Side-chain requirements of a minibinder against a putative bacterial pterin-4-alpha-carbinolamine dehydratase

The target was a putative bacterial pterin-4-alpha-carbinolamine dehydratase, taken as this sequence: MKLEEQTCSTNIGATPLSGRQVDGLLAQVTGWFLSGREIRREFRLKDFRQAMELVNAVASLADEQGHHPDVHISYNRVTLVLTTHAIEGLSMNDFILAARINLLPNIVMTGKAA

The starting minibinder had this sequence: MKKLYIPFKAPKEYYKKLLEEFLEFLRENLPEKIKVEEPPDIEKLSAEEIKEYIYELANKFYPRGIPIEIILRD

The predicted pose of the binder on its target:
């Protein structure tokens, strides 16, 4: 089952995904990179309006999934940061949400890595 | 760089206090010639409208004075 077809769940394991699991999942979410206990994706939009349109789309998806990234906004630059604080590391929810985010029309049209 | 931590969801009073603190920060850290306007009637704004006002303030002053980063998080 593709990551983007899965749904974030409150039923996650007590321990973070292993480095081997992370490597395999990271290969499935283009543009996301590992940084410590987080995965990140950076965007540079045309202007602030385009940045906020992306942020709002991500927020709506995160609400639907019950899992939220940290969203860093500096004018036209947006960084999405996914981690699972309860286990101090990465869970399947982080990768499910990353995959779903990658399919947003805003990102498909403008999906530039920073 | 000023970082504003904004929760995805919080009571309206949280966002009112955050806006008040951000306005104070802007007045202390921008040149005196730069005017910082308060919202005309904050009591009538929704929580989302107050958040949008904070975003617009950050956008307005990002290129003119102090780099501002908004961090939206749980």
């Amino acid at each position: 089952m593709k990551l983007e077809e899965q749904t974030c769940s409150t039923n996650i394991g007590a321990t973070p995904l292993s480095g081997r699991q992370v490597d395999g999942l990271l290969a499935q979410v283009t543009g996301w990179f590992l940084s410590g206990r987080e995965i990140r994706r950076e965007f540079r939009l045309k202007d602030f309006r385009q940045a906020m349109e992306l942020v709002n789309a991500v927020a709506s998806l995160a609400d639907e999934q019950g899992h939220h990234p940290d969203v860093h906004i500096s004018y036209n630059r947006v960084t999405l940061v996914l981690t699972t604080h309860a286990i101090e590391g990465l869970s399947m929810n982080d990768f499910i949400l990353a995959a779903r985010i990658n399919l947003l029309p805003n990102i498909v049209m403008t999906g530039k890595a920073a | 760089m000023k970082k504003l931590y904004i929760p995805f969801k919080a009571p309206k009073e949280y966002y009112k206090k955050l806006l008040e603190e951000f306005l104070e920060f802007l007045r202390e850290n921008l040149p005196e010639k730069i005017k910082v306007e308060e919202p005309p009637d904050i009591e009538k704004l929704s929580a989302e409208e107050i958040k949008e006002y904070i975003y617009e303030l950050a956008n307005k002053f990002y290129p003119r004075g102090i780099p501002i980063e908004i961090i939206l998080r749980d």

All structures and binding outcomes described here were predicted by computation, and none was measured in an assay.

(1) The first mutant carried E56A/I68M/R73E, and the predicted verdict was greatly impaired binding relative to the starting design, which remained the reference. Binder Arg73 had rested against target Asp70, while binder Glu56 had grazed target Phe48 and binder Ile68 had grazed target Ile73 and Ser74. The mutant could not be placed reliably on the target. Glutamate at position 73 may have been repelled by Asp70, although no swap was tested alone.

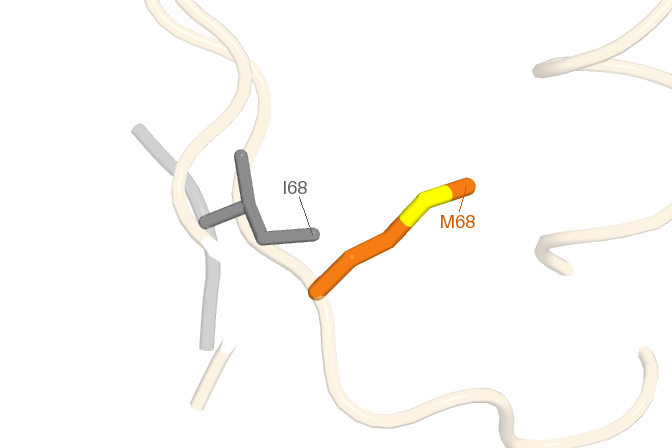
The I68M swap, with no target residue near enough to draw; close-ups show old side chains in gray, new ones in orange and target residues in blue. These views use one predicted model apiece and draw its polar contacts as dashes; the text goes by what most predictions agree on, which may be fewer bonds.

(2) According to the prediction, the E69A/I70F/I71V mutant bound far better than the reference, and it took over that role. Binder Phe70 kept the backbone hydrogen bond and packing with target Ile73 and also reached target Phe48. Binder Val71 still lay against target His72, whereas Ala69 gave up the glutamate's hydrogen bond to it. In the binder's second helix, Ala58 and Tyr62 gained contact with Phe48, and Tyr62 hydrogen-bonded to the backbone of target Tyr75. Fuller burial of Phe48 plausibly outweighed the losses, which included binder Arg73's contact with target Asp70 and binder Asp74's hydrogen bond to target His68.

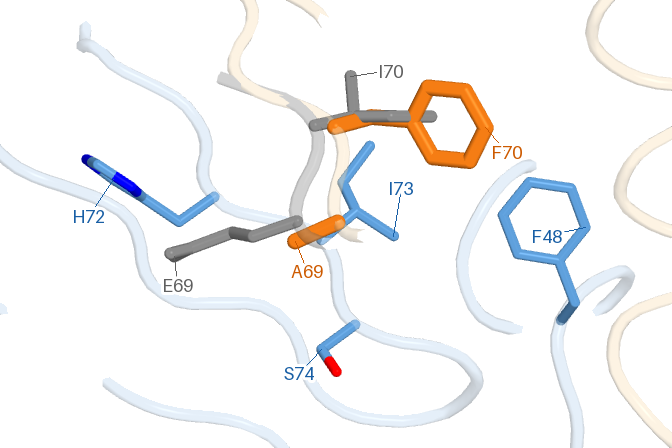
I70F and E69A beside target Phe48, His72, Ile73 and Ser74.

(3) The binder bearing F8K/F70W/D74E was predicted to hold the target far less well than the reference and was discarded. Binder Phe8 had lain against target Ala59 and His68, and binder Asp74 had also touched His68. No dependable bound structure emerged. Lysine would have brought a charge to a site previously filled by a nonpolar ring, and tryptophan may have been too bulky beside target Phe48 and Ile73.

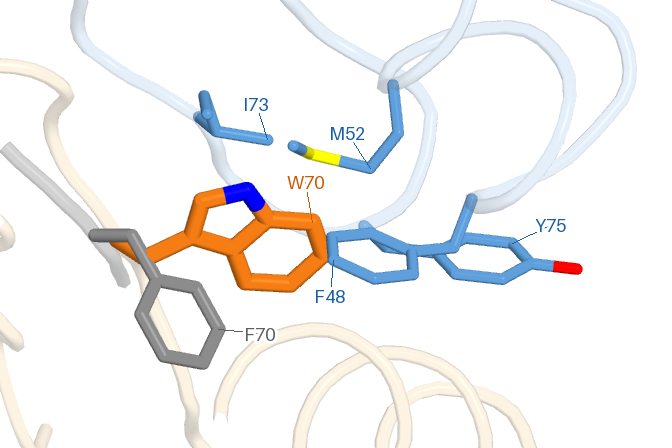
F70W laid onto the reference pose, with target Phe48, Met52, Ile73 and Tyr75.

(4) We turn to N59G/F70L/V71I, which helped predicted binding and became the reference. Binder Leu70 preserved the contacts with target Phe48 and Ile73, including the backbone bond, and Ile71 stayed against target His72. Binder Gly59 only brushed Phe48, where asparagine had packed. Binder Ala58 and Tyr62 left Phe48, and Tyr62 lost its bond to target Tyr75, but Tyr62 now met target Ser74 and binder Pro63 met Tyr75. Removing the side chain at position 59 may have let the helix settle differently.

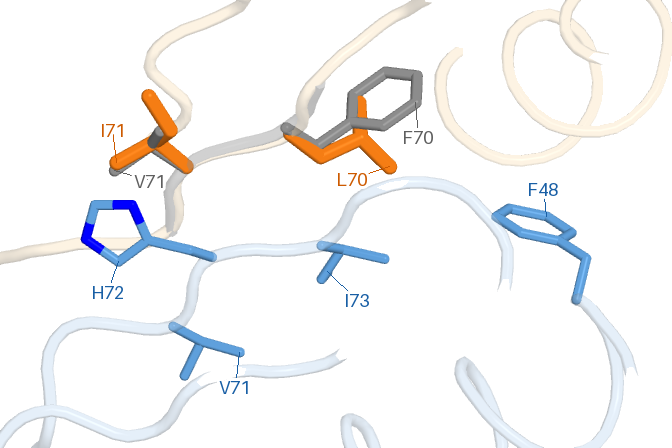
F70L and V71I beside target Phe48, Val71, His72 and Ile73.

(5) The F8T/A69I/I71F mutant, built from the reference, was predicted to be much the weaker binder and was not kept. Its position on the target was uncertain. Threonine was probably too short to replace binder Phe8 against target Ala59 and His68. The other swaps enlarged two side chains of the binder's pairing strand, near target Ile73 and His72, and may have crowded it.

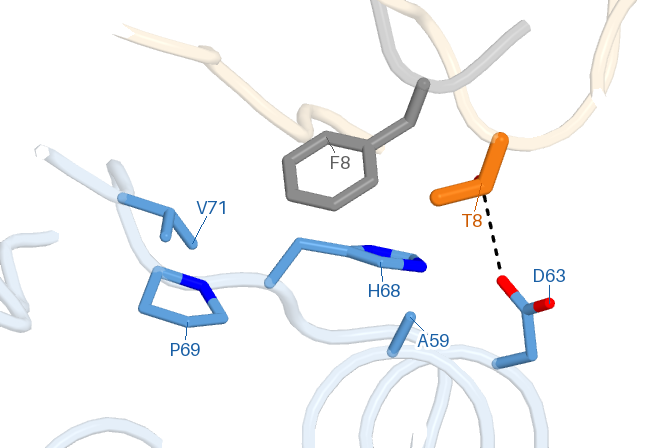
F8T beside target Ala59, Asp63, His68, Pro69 and Val71.

(6) For P63F/L70W/L72Y, the computed verdict was a severely impaired binder, and the reference stood. Binder Leu70 and Leu72 had formed backbone hydrogen bonds with target Ile73 and Val71, respectively, while binder Pro63 had rested on target Tyr75. No credible complex was obtained. Three large aromatic side chains introduced together may have prevented the close approach that strand pairing requires.

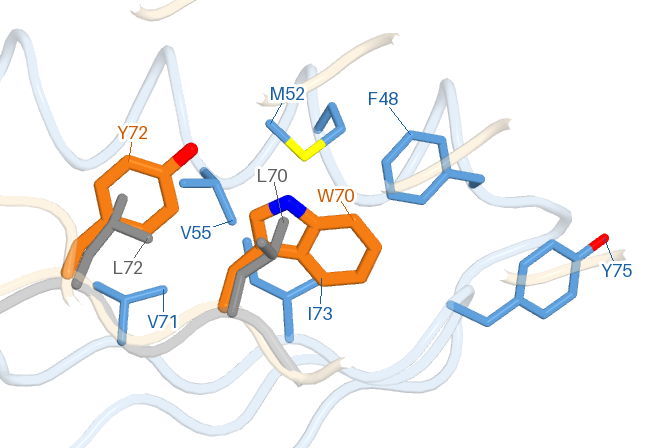
L72Y and L70W beside target Phe48, Met52, Val55, Val71, Ile73 and Tyr75.

(7) The prediction had Y62A/I71M/D74L binding far worse than the reference, so these swaps were dropped. Binder Tyr62 had hydrogen-bonded to target Ser74 and packed against it and Tyr75, which alanine could hardly reproduce. Binder Ile71 and Asp74 had touched target His72 and His68, respectively. Without a reliable model of the bound mutant, loss of the tyrosine was only a likely contributor.

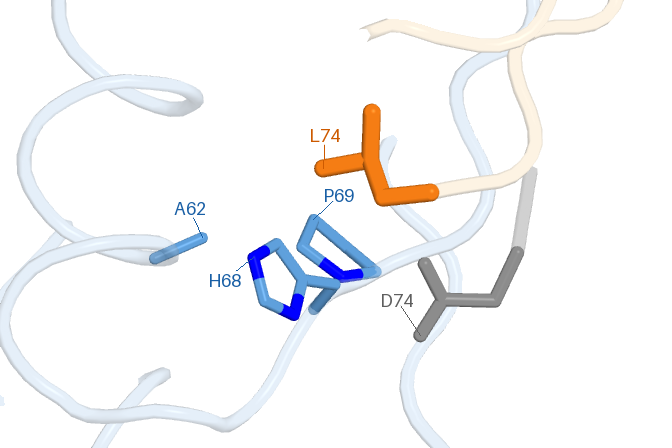
D74L beside target Ala62, His68 and Pro69.

(8) The binder bearing F8I/A69V/L70M was expected to adhere far more weakly than the reference and was set aside. All three swaps were nonpolar, yet no binding arrangement was found with confidence. Isoleucine lacked the flat ring that binder Phe8 had presented to target Ala59 and His68, and the other two swaps reshaped the strand beside target Ile73. Shape therefore appeared to matter as well as hydrophobicity.

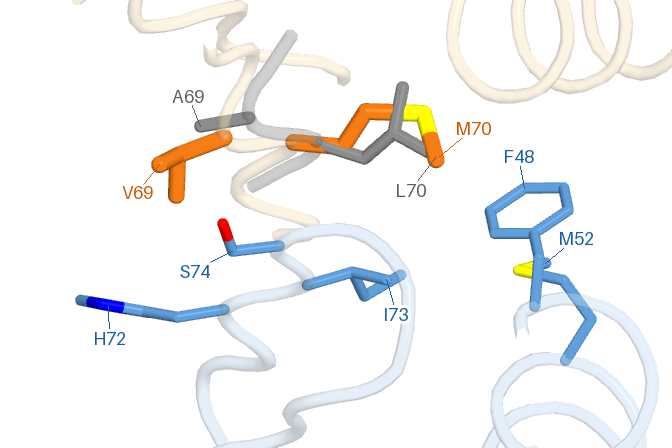
L70M and A69V beside target Phe48, Met52, His72, Ile73 and Ser74.

(9) Next came F8W/P67K/I68T, which strengthened modelled binding and was adopted as the reference. Binder Trp8 retained the contacts with target Ala59 and His68, reached target Val71 and hydrogen-bonded to the backbone of target Pro69. Binder Lys67, like the proline, made no lasting contact, and Thr68 only skimmed target Ile73 and Ser74. Binder Arg73 regained target Asp70, while binder Asp74 left His68. Tryptophan, with its larger ring and a hydrogen-bond donor, offered the most direct explanation, though its effect was not isolated.

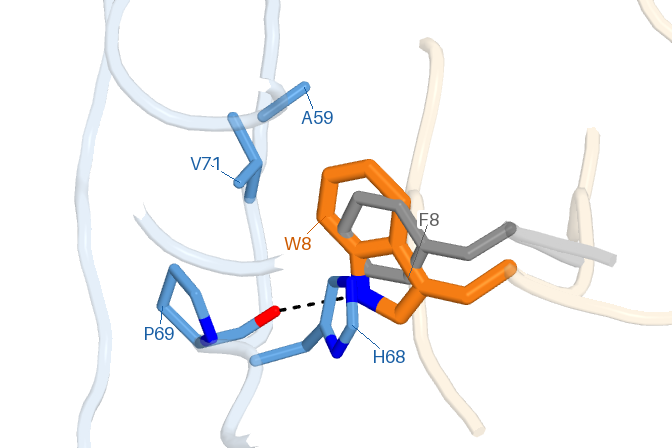
F8W beside target Ala59, His68, Pro69 and Val71.

(10) On G59V/T68I/I71H, the verdict was greatly impaired predicted binding, leaving the reference unchanged. The bound structure was unresolved. Valine, a branched residue that helices disfavor, added bulk where binder Gly59 had approached target Phe48 and Tyr75. Histidine replaced the nonpolar binder Ile71 against target His72. Either could have hurt, whereas isoleucine at position 68 had been present in earlier references.

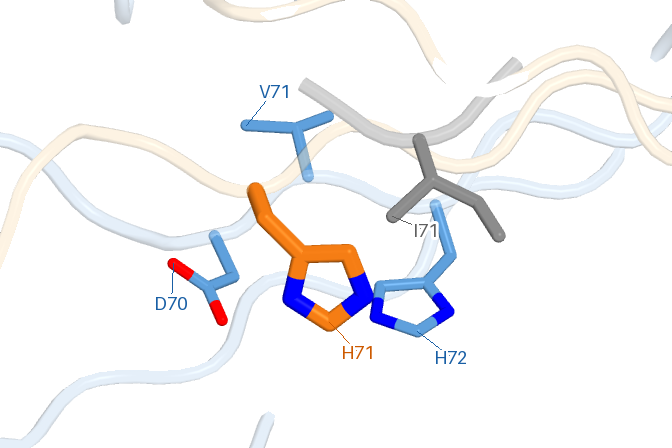
I71H laid onto the reference pose, with target Asp70, Val71 and His72.

(11) According to the calculation, Y55F/G59E/L70Y bound far worse than the reference, and it was rejected. Binder Tyr55 had leaned on target Met52, a contact that phenylalanine could in principle keep. No trustworthy complex was available to check this. The likelier liabilities were a new charge near target Phe48 and Tyr75, and a polar hydroxyl beside target Ile73, where binder Phe70 had earlier been accommodated.

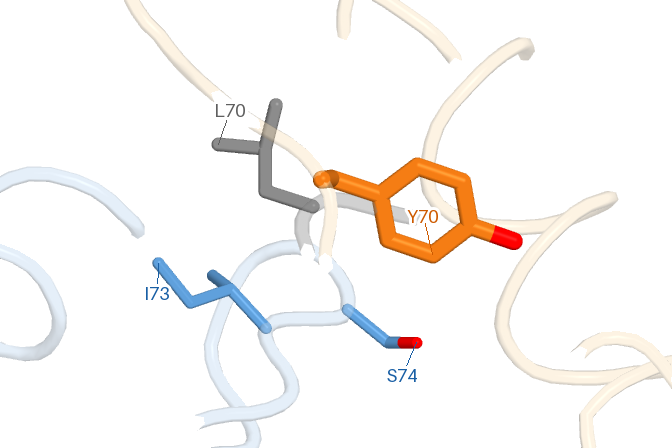
L70Y beside target Ile73 and Ser74.

(12) The binder bearing Y55F/Y62N/L70M was predicted to grip the target far less well than the reference and went no further. Its placement was indeterminate. Asparagine offered much less surface than binder Tyr62 had laid against target Ser74 and Tyr75, and flexible methionine may have fitted target Ile73 less snugly than leucine. The effect of removing binder Tyr55's hydroxyl could not be separated from these changes.

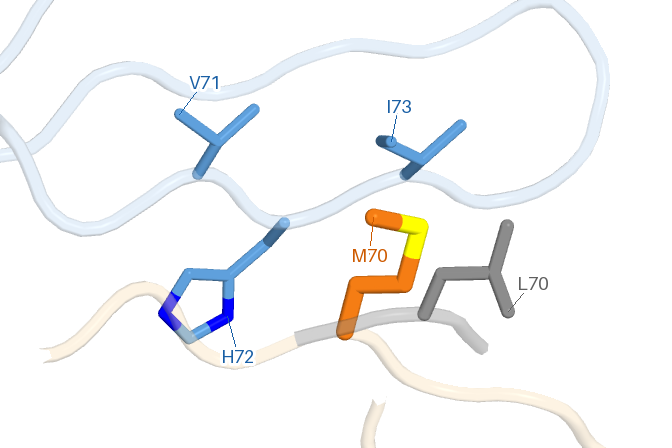
L70M laid onto the reference pose, with target Val71, His72 and Ile73.

(13) We next consider W8K/G59N/A69E, which hurt predicted binding badly and was not retained. Two swaps restored starting residues, while the third removed binder Trp8, the partner of target Ala59, His68, Pro69 and Val71. No convincing complex formed in the model. As in the earlier mutant with lysine at position 8, a flexible charged chain seemed a poor substitute for an aromatic ring.

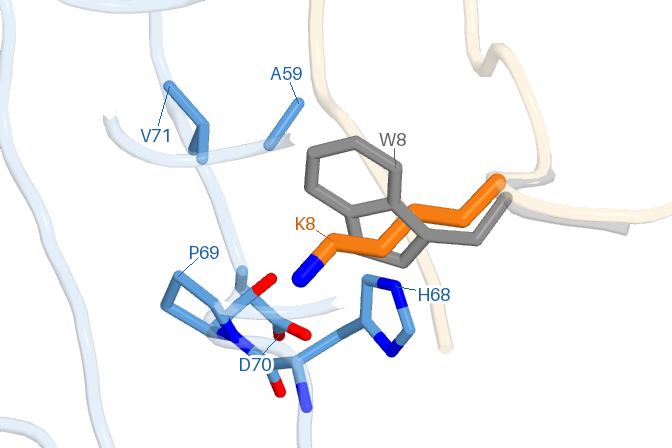
W8K laid onto the reference pose, with target Ala59, His68, Pro69, Asp70 and Val71.

(14) The F61R/P63K/L70I mutant was derived from the reference and, being by far the weaker binder in the prediction, did not replace it. Binder Ile70 kept the backbone bond and packing with target Ile73, binder Lys63 still met target Tyr75, and position 61 made no persistent contact before or after. Binder Trp8 even added packing against target Pro69. The contacts did not explain the decline.

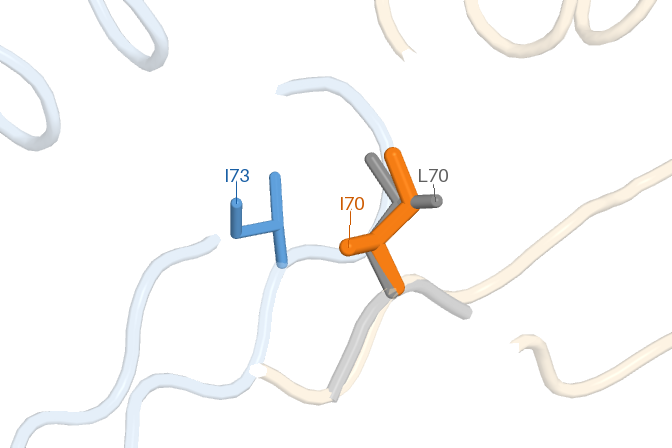
L70I beside target Ile73.

(15) For T68G/L70Q/L72E, the modelled verdict was a much poorer binder, and the reference was kept. Both binder leucines had packed against target Ile73 while their backbones paired with the target strand. The mutant had no well-defined bound position. Polar side chains are costly to bury against such a surface, and glycine in place of the peripheral binder Thr68 may also have loosened the strand.

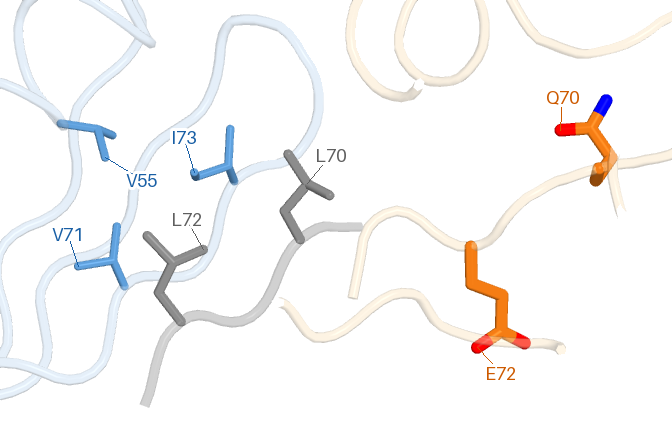
L72E and L70Q laid onto the reference pose, with target Val55, Val71 and Ile73.

(16) By prediction, A69V/L70A/R73Q bound far more weakly than the reference, and it was abandoned. No reliable interface was obtained. Alanine removed most of the side chain that binder Leu70 had set against target Ile73, and glutamine removed binder Arg73's positive charge beside target Asp70. Both losses may have counted, while the role of valine at the lightly engaged position 69 was unclear.

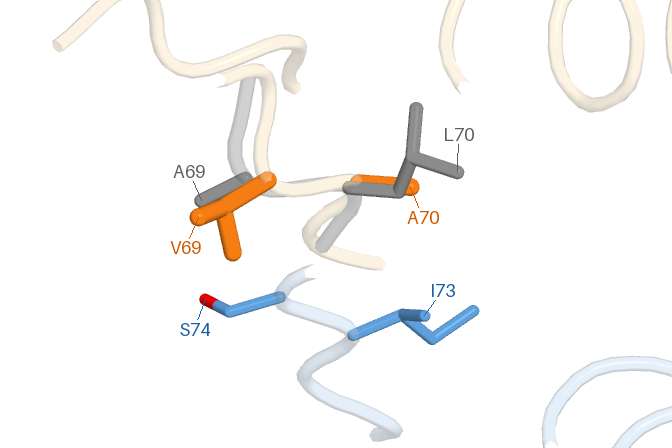
L70A and A69V laid onto the reference pose, with target Ile73 and Ser74.

(17) The binder bearing M1L/Y62Q/T68N was computed to attach far less well than the reference and was passed over. Binder Gln62 still touched target Tyr75 but lost the tyrosine's packing against target Ser74. Binder Leu1 lost methionine's faint contact with Ser74, Asn68 stayed marginal, and Trp8 gained packing against target Pro69. Reduced coverage of Ser74 was a possible cause, although the contact changes were modest for so large a decline.

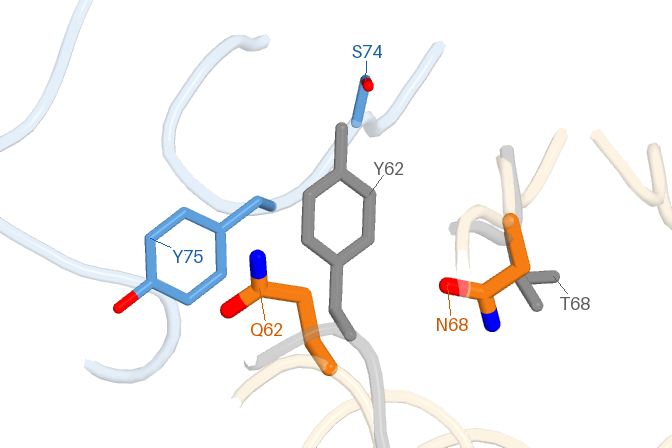
Y62Q and T68N beside target Ser74 and Tyr75.

(18) We turn to Y62A/A69D/L70Q, which greatly weakened predicted binding and was not carried forward. The swaps removed binder Tyr62's ring from target Ser74 and Tyr75, added a charge to the binder strand, and put a polar group where Leu70 had met target Ile73. The mutant could not be positioned with confidence, perhaps because helix and strand contacts were weakened together.

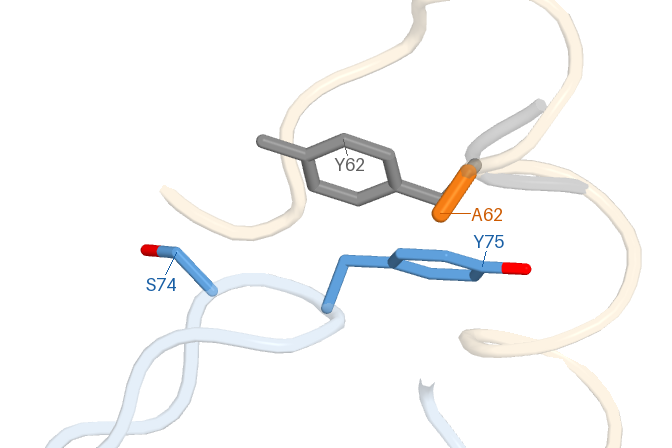
Y62A laid onto the reference pose, with target Ser74 and Tyr75.

(19) Built from the reference, the Y55S/Y62E/P63Q mutant was predicted to be much the weaker binder and was discarded. Binder Ser55 still touched target Met52, but Glu62 kept only target Tyr75, losing Ser74, and Gln63 scarcely reached Tyr75. Added packing between binder Trp8 and target Pro69 evidently did not compensate. The result suggested that the ring-shaped side chains in and just after this helix supplied useful contact surface.

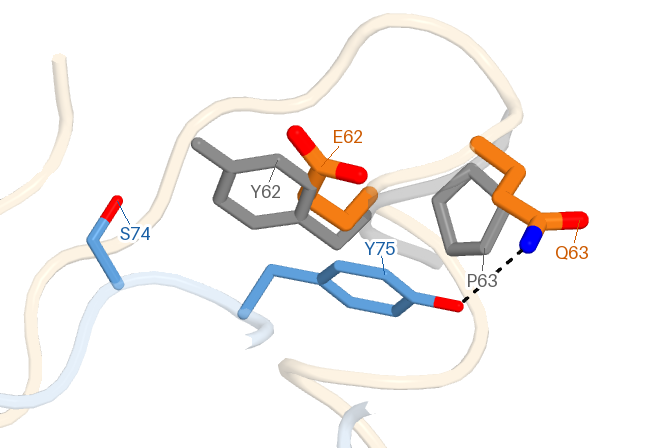
Y62E and P63Q beside target Ser74 and Tyr75.

The best design overall was mutant 9, which differed from the start by F8W/N59G/P67K/I68T/E69A/I70L. It was predicted to bind far better than the starting design, with a confidently modelled interface.

Its sequence was: MKKLYIPWKAPKEYYKKLLEEFLEFLRENLPEKIKVEEPPDIEKLSAEEIKEYIYELAGKFYPRGIKTALILRD

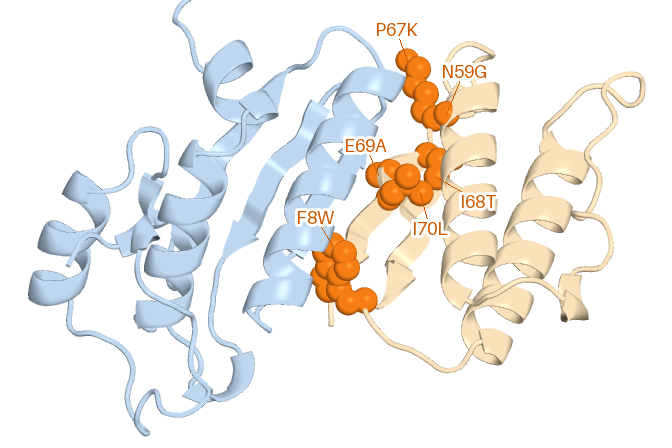
The whole final complex, with the target in pale blue, the binder in pale orange and side chains that differ from the start as orange spheres.

Taken together, the predictions favored a binder strand that paired with target Val71 and Ile73 through the backbones of binder positions 72 and 70. Leucine at both positions covered target Ile73, although phenylalanine also served at 70. Binder position 71 suited isoleucine or valine against target His72, and binder Arg73 complemented target Asp70. Beyond the strand, the predictions favored an aromatic residue at binder position 8, preferably tryptophan, which could bond to the backbone of target Pro69. They also favored keeping binder Tyr55 against target Met52, Tyr62 against target Ser74 and Tyr75, and Pro63 against Tyr75, with small residues at binder positions 59 and 69.

Because swaps always came in threes, the features to avoid were inferred from combinations. The predictions disfavored designs with a nonaromatic residue at binder position 8, a replacement for Tyr62, or polar side chains at 70 and 72. At position 70, tryptophan, alanine, methionine and even a return to isoleucine all accompanied large predicted losses, suggesting that this target rewarded a close fit as well as nonpolar character.